Side-chain swaps in a minibinder against a CARD domain-containing protein

A phenylalanine on one of the target's helices is the landmark of this site. Around it lie a helix bearing leucines, a valine and a methionine, and a loop that ends in a run of glutamates. The target is a CARD domain-containing protein from the bony vertebrates (Euteleostomi), and the binder is an 83-residue minibinder that meets it with two helices.

Target sequence: MENGTCDDVEELWEKVECKRYELSRCISPAKLTPYLRQCKVLDEQDEDEILNSLLLVSKANRTSRLLDILHTKGERGYVAFLESLEFYYPDQYKLVTGKEPTRRFSTIVVEEGHEGLTQFLMNEVMKLQQQSKVKTLQSVELSRKNCTLEDEQKKMRLANQELQAFQQRYNKLREERNTYSDELLRVKTRTTSWP

Starting binder: GGMSPGARARERARLQRKLRRAQRDLRMENAALRWLARYLRENAGNDDESTRKARRLYPMVRAVRAMSRRWIVSLRRRLRALS

Predicted starting complex, target first:
């Protein structure tokens, strides 16, 4: 007779462990830890160790330590990790679960505790709003530069047209001079036979 | 028996503070959803990182709004029980 709770947790975590290599290559723990902190599956010491320990030299080492810590939190760790992946790394979420990202949270955040999740999401919206403002300002600046370049192009076209007109006039005058010079030579040839 | 008058007053004040916070959160969530909806309409067809992030955020903010609404209902029931 088997108690299913511990075996069920290990079965859940097996899905993540099978993809550990790909996750270690692709994810940055620094993107995930704010969400995991508000879920209370990481504390301040955990986050400091993962992000700042001199013993964790590579991103892969930091990711491995993150996964090891979350594994010790059982099902709560698993659910919180997948929710963080769903938000920040949807391709890796699909890789681990085989499912498209969903729109629903689990019930890991108790009703009274969802204020942390609210603050997290409002911060993410504010970051997006700021990024949108920056892009808008850059677009306006590029539009102004394009207008300046178009004006410069117009000036150059007009100058080029003017130069082409002068060149055509010069070429025409040169041809007229050559014709006159040829006629003068013919006249001189007839008149120099005289004296 | 029951709760003393002083303990009742302190509990009412505690719940009122939680209710005000929840109501503020609901206002923020509504404002965020209005902004996200406009952003997604203006960027329909875009596939950049910001637009993908907005598509993920919208249902998440909707979900916490639902949680905030349920919390407010629960807090109001608790406050009525104290009066």
């Amino acid at each position: 007779m088997e108690n299913g709770t511990c075996d069920d947790v290990e079965e859940l975590w097996e899905k993540v462990e099978c993809k550990r290599y790909e996750l270690s290559r692709c994810i940055s723990p620094a993107k995930l830890t704010p969400y995991l902190r508000q879920c209370k599956v990481l504390d301040e010491q955990d986050e400091d160790e993962i992000l700042n320990s001199l013993l964790l030299v590579s991103k892969a080492n930091r990711t491995s330590r993150l996964l090891d810590i979350l594994h010790t939190k059982g099902e709560r760790g698993y659910v919180a990790f997948l929710e963080s992946l769903e938000f920040y790394y949807p391709d890796q979420y699909k890789l681990v679960t085989g499912k498209e990202p969903t729109r629903r949270f689990s019930t890991i955040v108790v009703e009274e505790g969802h204020e942390g999740l609210t603050q997290f999401l409002m911060n993410e919206v504010m970051k997006l709003q700021q990024q949108s403002k920056v892009k808008t300002l850059q677009s306006v600046e590029l539009s102004r530069k394009n207008c300046t370049l178009e004006d410069e192009q117009k000036k150059m076209r007009l100058a080029n047209q003017e130069l082409q007109a002068f060149q055509q006039r010069y070429n025409k005058l040169r041809e007229e001079r050559n014709t006159y010079s040829d006629e003068l030579l013919r006249v001189k040839t007839r008149t120099t036979s005289w004296p | 028996g029951g709760m003393s008058p002083g303990a009742r007053a302190r509990e009412r004040a505690r719940l009122q503070r939680k209710l005000r916070r929840a109501q503020r959160d609901l206002r923020m969530e509504n404002a965020a959803l209005r902004w996200l909806a406009r952003y997604l309409r203006e960027n329909a067809g875009n596939d950049d990182e910001s637009t993908r992030k907005a598509r993920r955020l919208y249902p998440m903010v909707r979900a916490v709004r639902a949680m905030s609404r349920r919390w407010i209902v629960s807090l109001r029931r608790r406050l009525r029980a104290l009066s």

All structures and outcomes here are computed, with each design judged at its modelled interface, and none is measured. Each variant is built on, and compared with, the best design so far, called the parent.

1. Per the model, Pro59Ala with Val61Asn probably boosts affinity for the target. Both sit in the binder's second helix. Pro59 rests on target Arg103, whereas alanine only grazes Arg103 and Phe105. Asn61 keeps valine's contact with target Leu121 but lets go of Met122. Farther along, binder Met67 and Arg70 gain contacts with the target. Removing a proline may steady the helix, though the swaps cannot be credited separately. Both are carried forward.

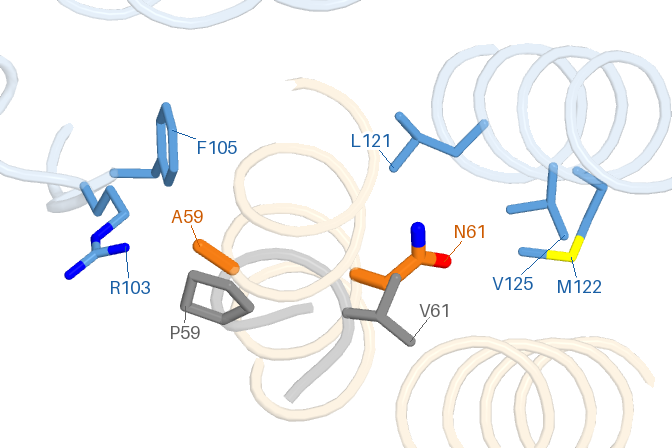
Val61Asn and Pro59Ala near target Arg103, Phe105, Leu121 and Met122, with old side chains in gray, new ones in orange and target residues in blue. In every panel, a dashed line is a polar contact in that particular model; the text goes by what most predictions agree on, which may be fewer bonds.

2. Applied to this binder, Glu29His with Leu57Glu is predicted to be highly detrimental to binding. In the parent, Glu29 on the first helix hydrogen-bonds to target Thr118, and Leu57 on the second lies against target Phe87, Glu124 and Val125. The variant cannot be placed reliably, so its contacts are unknown. A carboxylate at 57 would plausibly suit neither the nonpolar neighbours nor the like charge of Glu124. The parent stays.

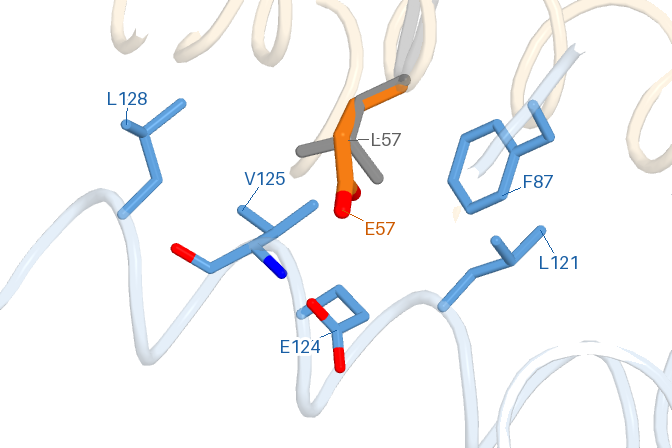
Leu57Glu, laid onto the earlier design's pose, near target Phe87, Glu124 and Val125.

3. Should Glu29His be made alone, recognition of the target is expected to improve greatly. Histidine preserves the hydrogen bond and packing with target Thr118 and also reaches Met122. A largely uncharged ring may suit this border between polar and greasy surface better than a carboxylate. The result also points to Leu57Glu as the trouble in variant 2. His29 joins the parent.

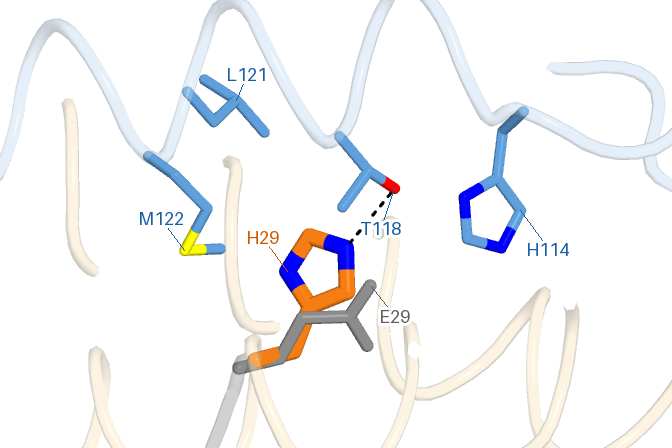
Glu29His beside target Thr118 and Met122.

4. For the Met60Val and Met67Ile variant, we'd expect weaker binding than the parent's. In the second helix, Val60 still meets target Phe87, Phe105 and Leu121 but falls short of the target's Tyr35. Ile67 retains methionine's contacts with target Ile108 and Val110. Lost reach or the lower helix propensity of these beta-branched residues could be responsible. Neither swap is kept.

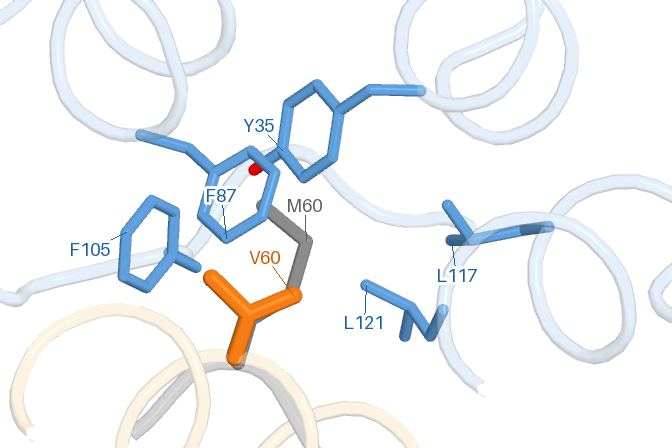
Met60Val among target Tyr35, Phe87, Phe105 and Leu121.

5. The model suggests that Leu57Ala with Ala59Gly sharply lowers affinity. Ala57 touches target Phe87 but no longer Glu124 or Val125. Ala59, by now settled against target Arg103 and Phe105, becomes a glycine that hardly brushes Phe105. Binder Lys53 also loses its salt bridge to target Glu124. Both swaps remove nonpolar surface, and glycine tends to loosen helices, so either could contribute. Both are dropped.

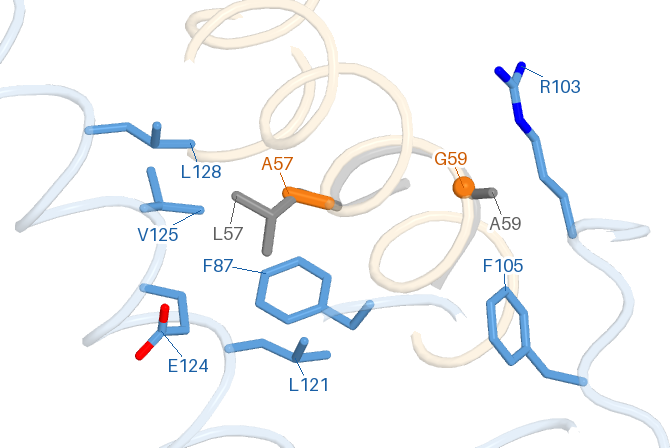
Leu57Ala and Ala59Gly near target Phe87, Phe105, Glu124 and Val125.

6. In this binder, Met28Val with Ser68His is predicted to be beneficial for binding. Val28 in the first helix leans on target Met122, as methionine does. Ser68 in the second has no stable partner in the parent, and histidine only skims target Gly113 and Thr118. Some first-helix packing is actually lost, so the contacts do not explain the gain. Both swaps enter the parent.

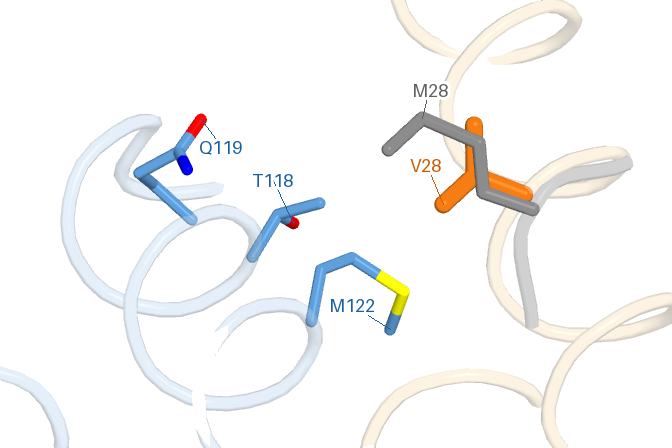
Met28Val near target Thr118, Gln119 and Met122.

7. With Trp35Thr and Met67Tyr, recognition of the target is predicted to deteriorate severely. Binder Trp35 covers target Leu128 and Gln129, while the small threonine touches Val125 and Gln129 and gives up Leu128. Tyr67 holds target Ile108 and Val110 but loses Gln38, and binder Lys18 and Arg21 both part from target Glu112. Uncovering Leu128 or forcing a rigid ring against the loop may be costly. The parent is unchanged.

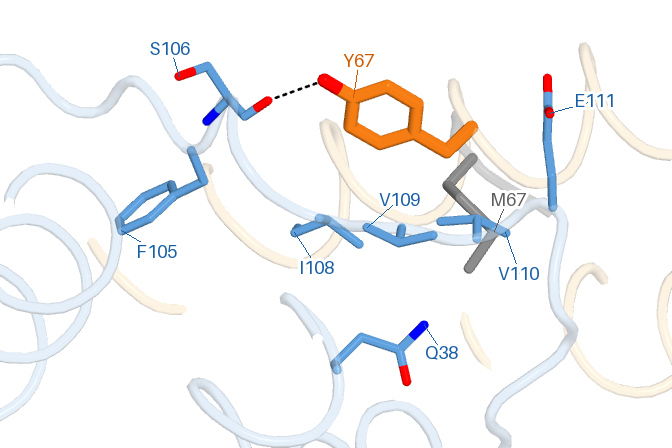
Met67Tyr near target Gln38, Ile108 and Val110.

8. From Leu57Arg with Trp71Ile, we'd expect far weaker binding than the parent's. Arg57 forms a salt bridge with target Glu124 and a hydrogen bond to the Phe87 backbone, but leaves Val125. Ile71, farther along the same helix, keeps target Val110 and Glu112 while losing Glu111. The new polar bonds apparently cannot repay the cost of confining a charge, shrinking the tryptophan, or both. Neither swap is retained.

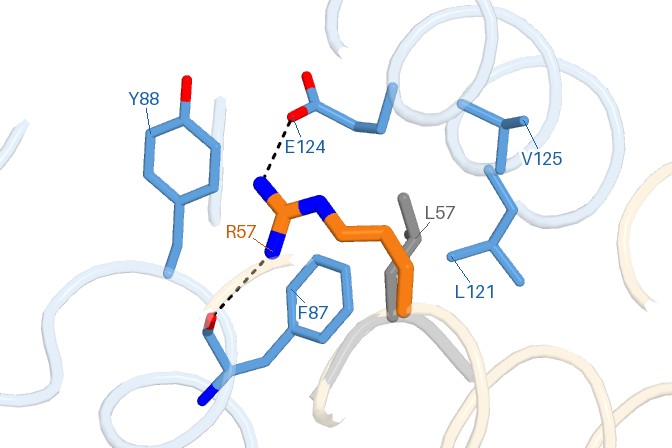
Leu57Arg among target Phe87, Glu124 and Val125.

9. Per the model, Arg21Thr probably leaves affinity about the same. Arg21 on the first helix pairs with target Glu112, and threonine finds no lasting partner. The salt bridge may be worth little because water competes for it and binder Lys18 also pairs with that glutamate. The parent keeps Arg21.

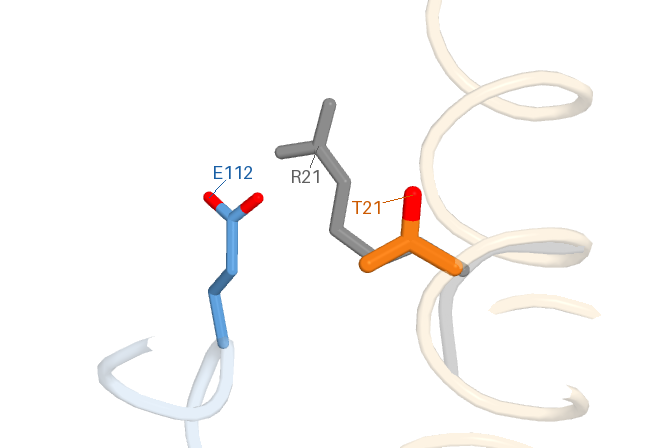
Arg21Thr near target Glu112.

10. Applied together, Arg55Glu and Arg56Lys are predicted to be very damaging to binding. In the second helix, Glu55 turns packing against target Arg103 into a salt bridge. Arg56 hydrogen-bonds to the backbone of target Glu86 and Phe87 and lies against Phe87, Pro90 and Arg103; lysine keeps only the Phe87 packing. Losing the flat guanidinium group, which can bond in several directions, is the likelier cause, though it is not isolated. Both arginines stay.

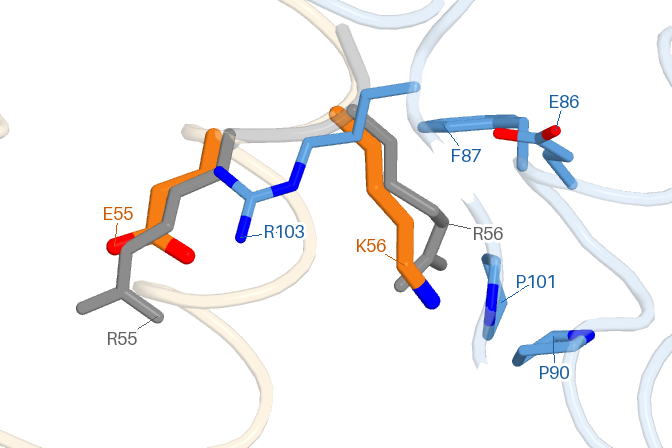
Arg56Lys and Arg55Glu near target Glu86, Phe87, Pro90 and Arg103.

11. Should Leu57Ile be made, recognition is expected to continue essentially unaltered. Isoleucine stays against target Phe87 and Glu124 but slips off Val125. That contact therefore seems dispensable, provided a nonpolar side chain of similar size fills the spot. Leu57 remains in the parent.

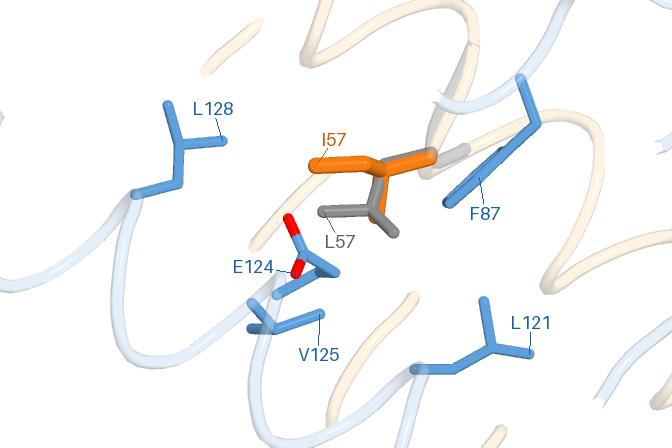
Leu57Ile near target Phe87, Glu124 and Val125.

12. For Leu36Tyr combined with Leu57Ile, we'd expect binding to fall below the parent's. Leu36 on the first helix scarcely reaches target Val125 and Leu128, and tyrosine presses on both. Ile57 now touches only target Phe87. Since Leu57Ile alone is neutral, the tyrosine is implicated, perhaps because it crowds its neighbour at 57. The pair is set aside.

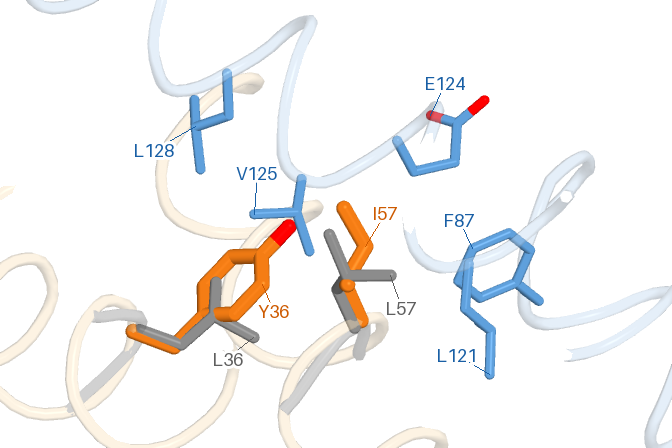
Leu57Ile and Leu36Tyr near target Phe87, Val125 and Leu128.

13. According to the model, Arg21Leu probably does not alter affinity. Like threonine, leucine gives up the salt bridge to target Glu112 without finding another partner. Binder His29 also loses target Met122, as it does in variant 9, so that contact alone is unlikely to explain histidine's benefit. The parent stands.

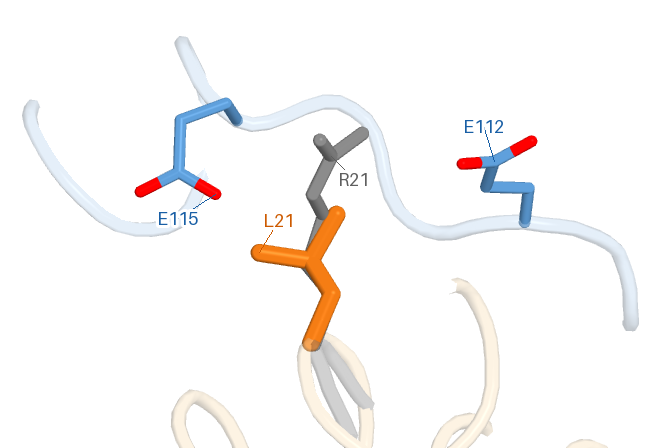
Arg21Leu near target Glu112 and Glu115.

14. On its own, Met67Leu is predicted to be detrimental to binding. Leucine keeps target Gln38, Ile108 and Val110 and adds Val109, while binder Arg21 shifts from target Glu112 to Glu115. These contacts offer no clear reason for the loss. Methionine's flexible, unbranched chain may simply fit the loop better, which is consistent with the isoleucine and tyrosine variants. Met67 is retained.

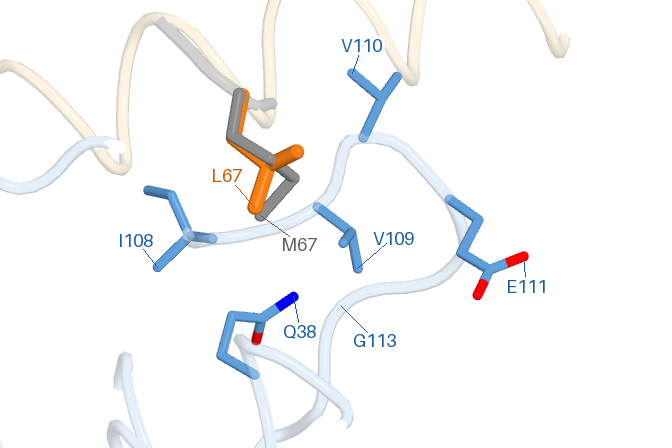
Met67Leu near target Gln38, Ile108, Val109 and Val110.

15. If Met60Trp is made, recognition is expected to worsen. Tryptophan meets all of methionine's partners, the target's Tyr35, Phe87, Phe105 and Leu121, and also reaches Phe120. However, binder Arg55 and Arg56 come off target Arg103, and binder Ala59 comes off Phe105. The bulky ring seems to gain its contact by displacing nearby packing. Met60 stays.

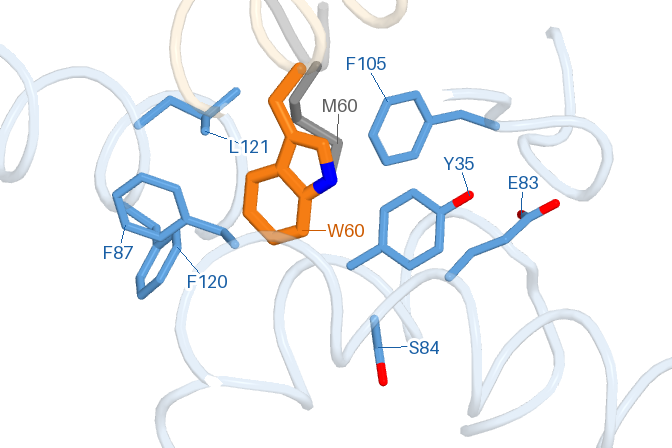
Met60Trp among target Tyr35, Phe87, Phe105, Phe120 and Leu121.

16. For the Asp48Asn and Asn61Asp variant, we'd expect binding on par with the parent's. Asn48, in the loop between the binder's helices, loses aspartate's salt bridge to target Lys135. Asp61 lies against target Leu121 just as asparagine does. Unless the effects cancel, neither charge matters much. Neither swap is adopted.

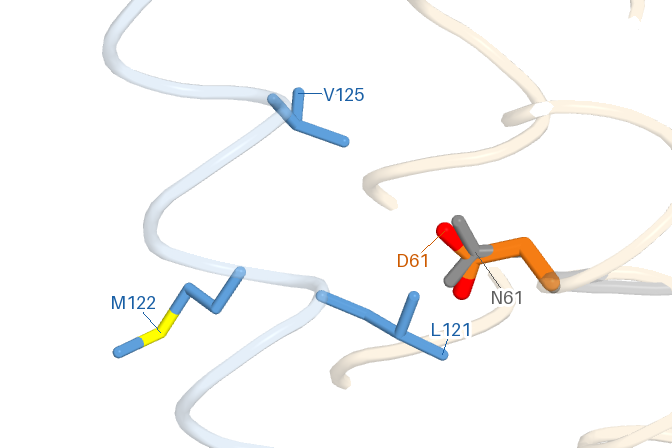
Asn61Asp near target Leu121, Met122 and Val125.

17. In the model, Tyr39His probably makes little difference to affinity. Tyr39 on the first helix rests on target Leu128, whereas the smaller histidine only brushes Leu128 and Ser132. This packing appears peripheral, perhaps because binder Trp35 already covers the same leucine. The parent keeps Tyr39.

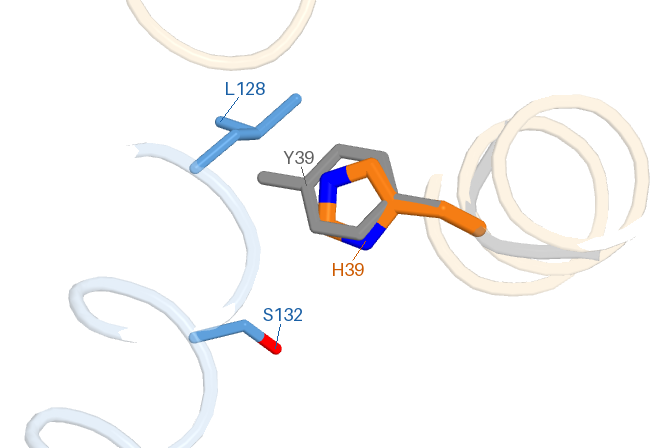
Tyr39His near target Leu128 and Ser132.

18. Applied to this binder, Trp35Phe is predicted to be neutral for binding. Phenylalanine preserves the contacts with target Leu128 and Gln129 and adds Val125. A smaller aromatic ring seems sufficient here, unlike the threonine of variant 7, although that swap did not come alone. Trp35 stays.

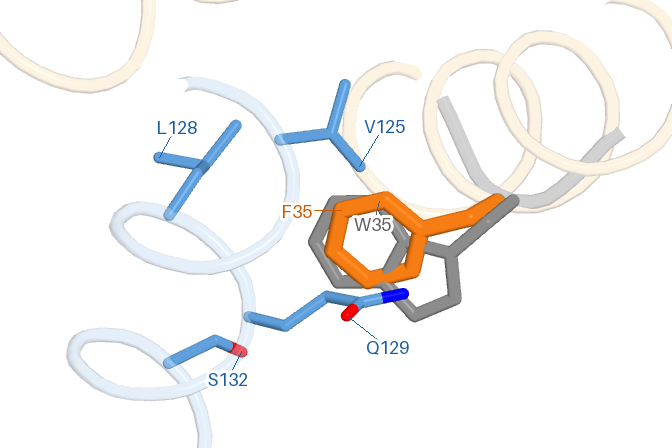
Trp35Phe near target Val125, Leu128 and Gln129.

The best design overall is variant 6, which carries Met28Val, Glu29His, Pro59Ala, Val61Asn and Ser68His. It is predicted to bind far better than the starting design, with a confidently modelled interface.

Final binder: GGMSPGARARERARLQRKLRRAQRDLRVHNAALRWLARYLRENAGNDDESTRKARRLYAMNRAVRAMHRRWIVSLRRRLRALS

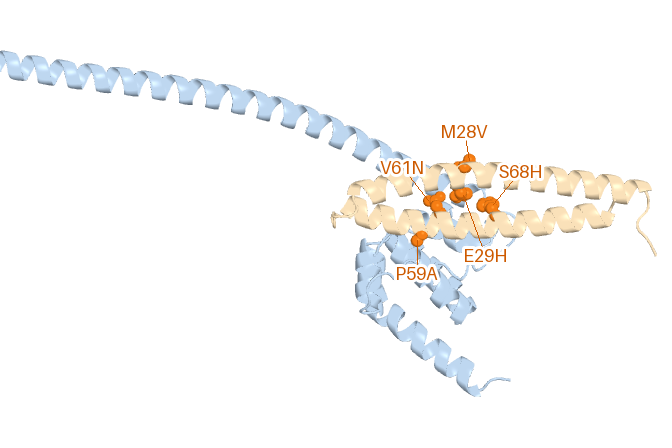
The whole final complex, with the target in pale blue, the binder in pale orange and side chains that differ from the start as orange spheres.

For this target, the predictions favor a closely fitted nonpolar core with well-placed polar groups around it. At target Phe87, they favor leucine or isoleucine at binder position 57, methionine at 60 and an arginine at 56 that bonds to the target's backbone. They also favor histidine at binder position 29 against target Thr118, tryptophan or phenylalanine at 35 over target Leu128, and methionine at 67 along the target's loop. Ala59, Asn61, Val28 and His68 belong to the preferred binder, but arrive in pairs, so their individual worth is unknown. Binder positions 21, 39 and 48 look tolerant.

The predictions argue against extra bulk at binder positions 36 and 60 and against leucine at 67. On the less direct evidence of paired swaps, they also disfavor a charged or tiny residue at 57, glycine at 59, and shrinking the side chains at 35, 56, 60 or 71. An added contact or salt bridge is no guarantee of better predicted binding, especially when it disturbs the packing around it.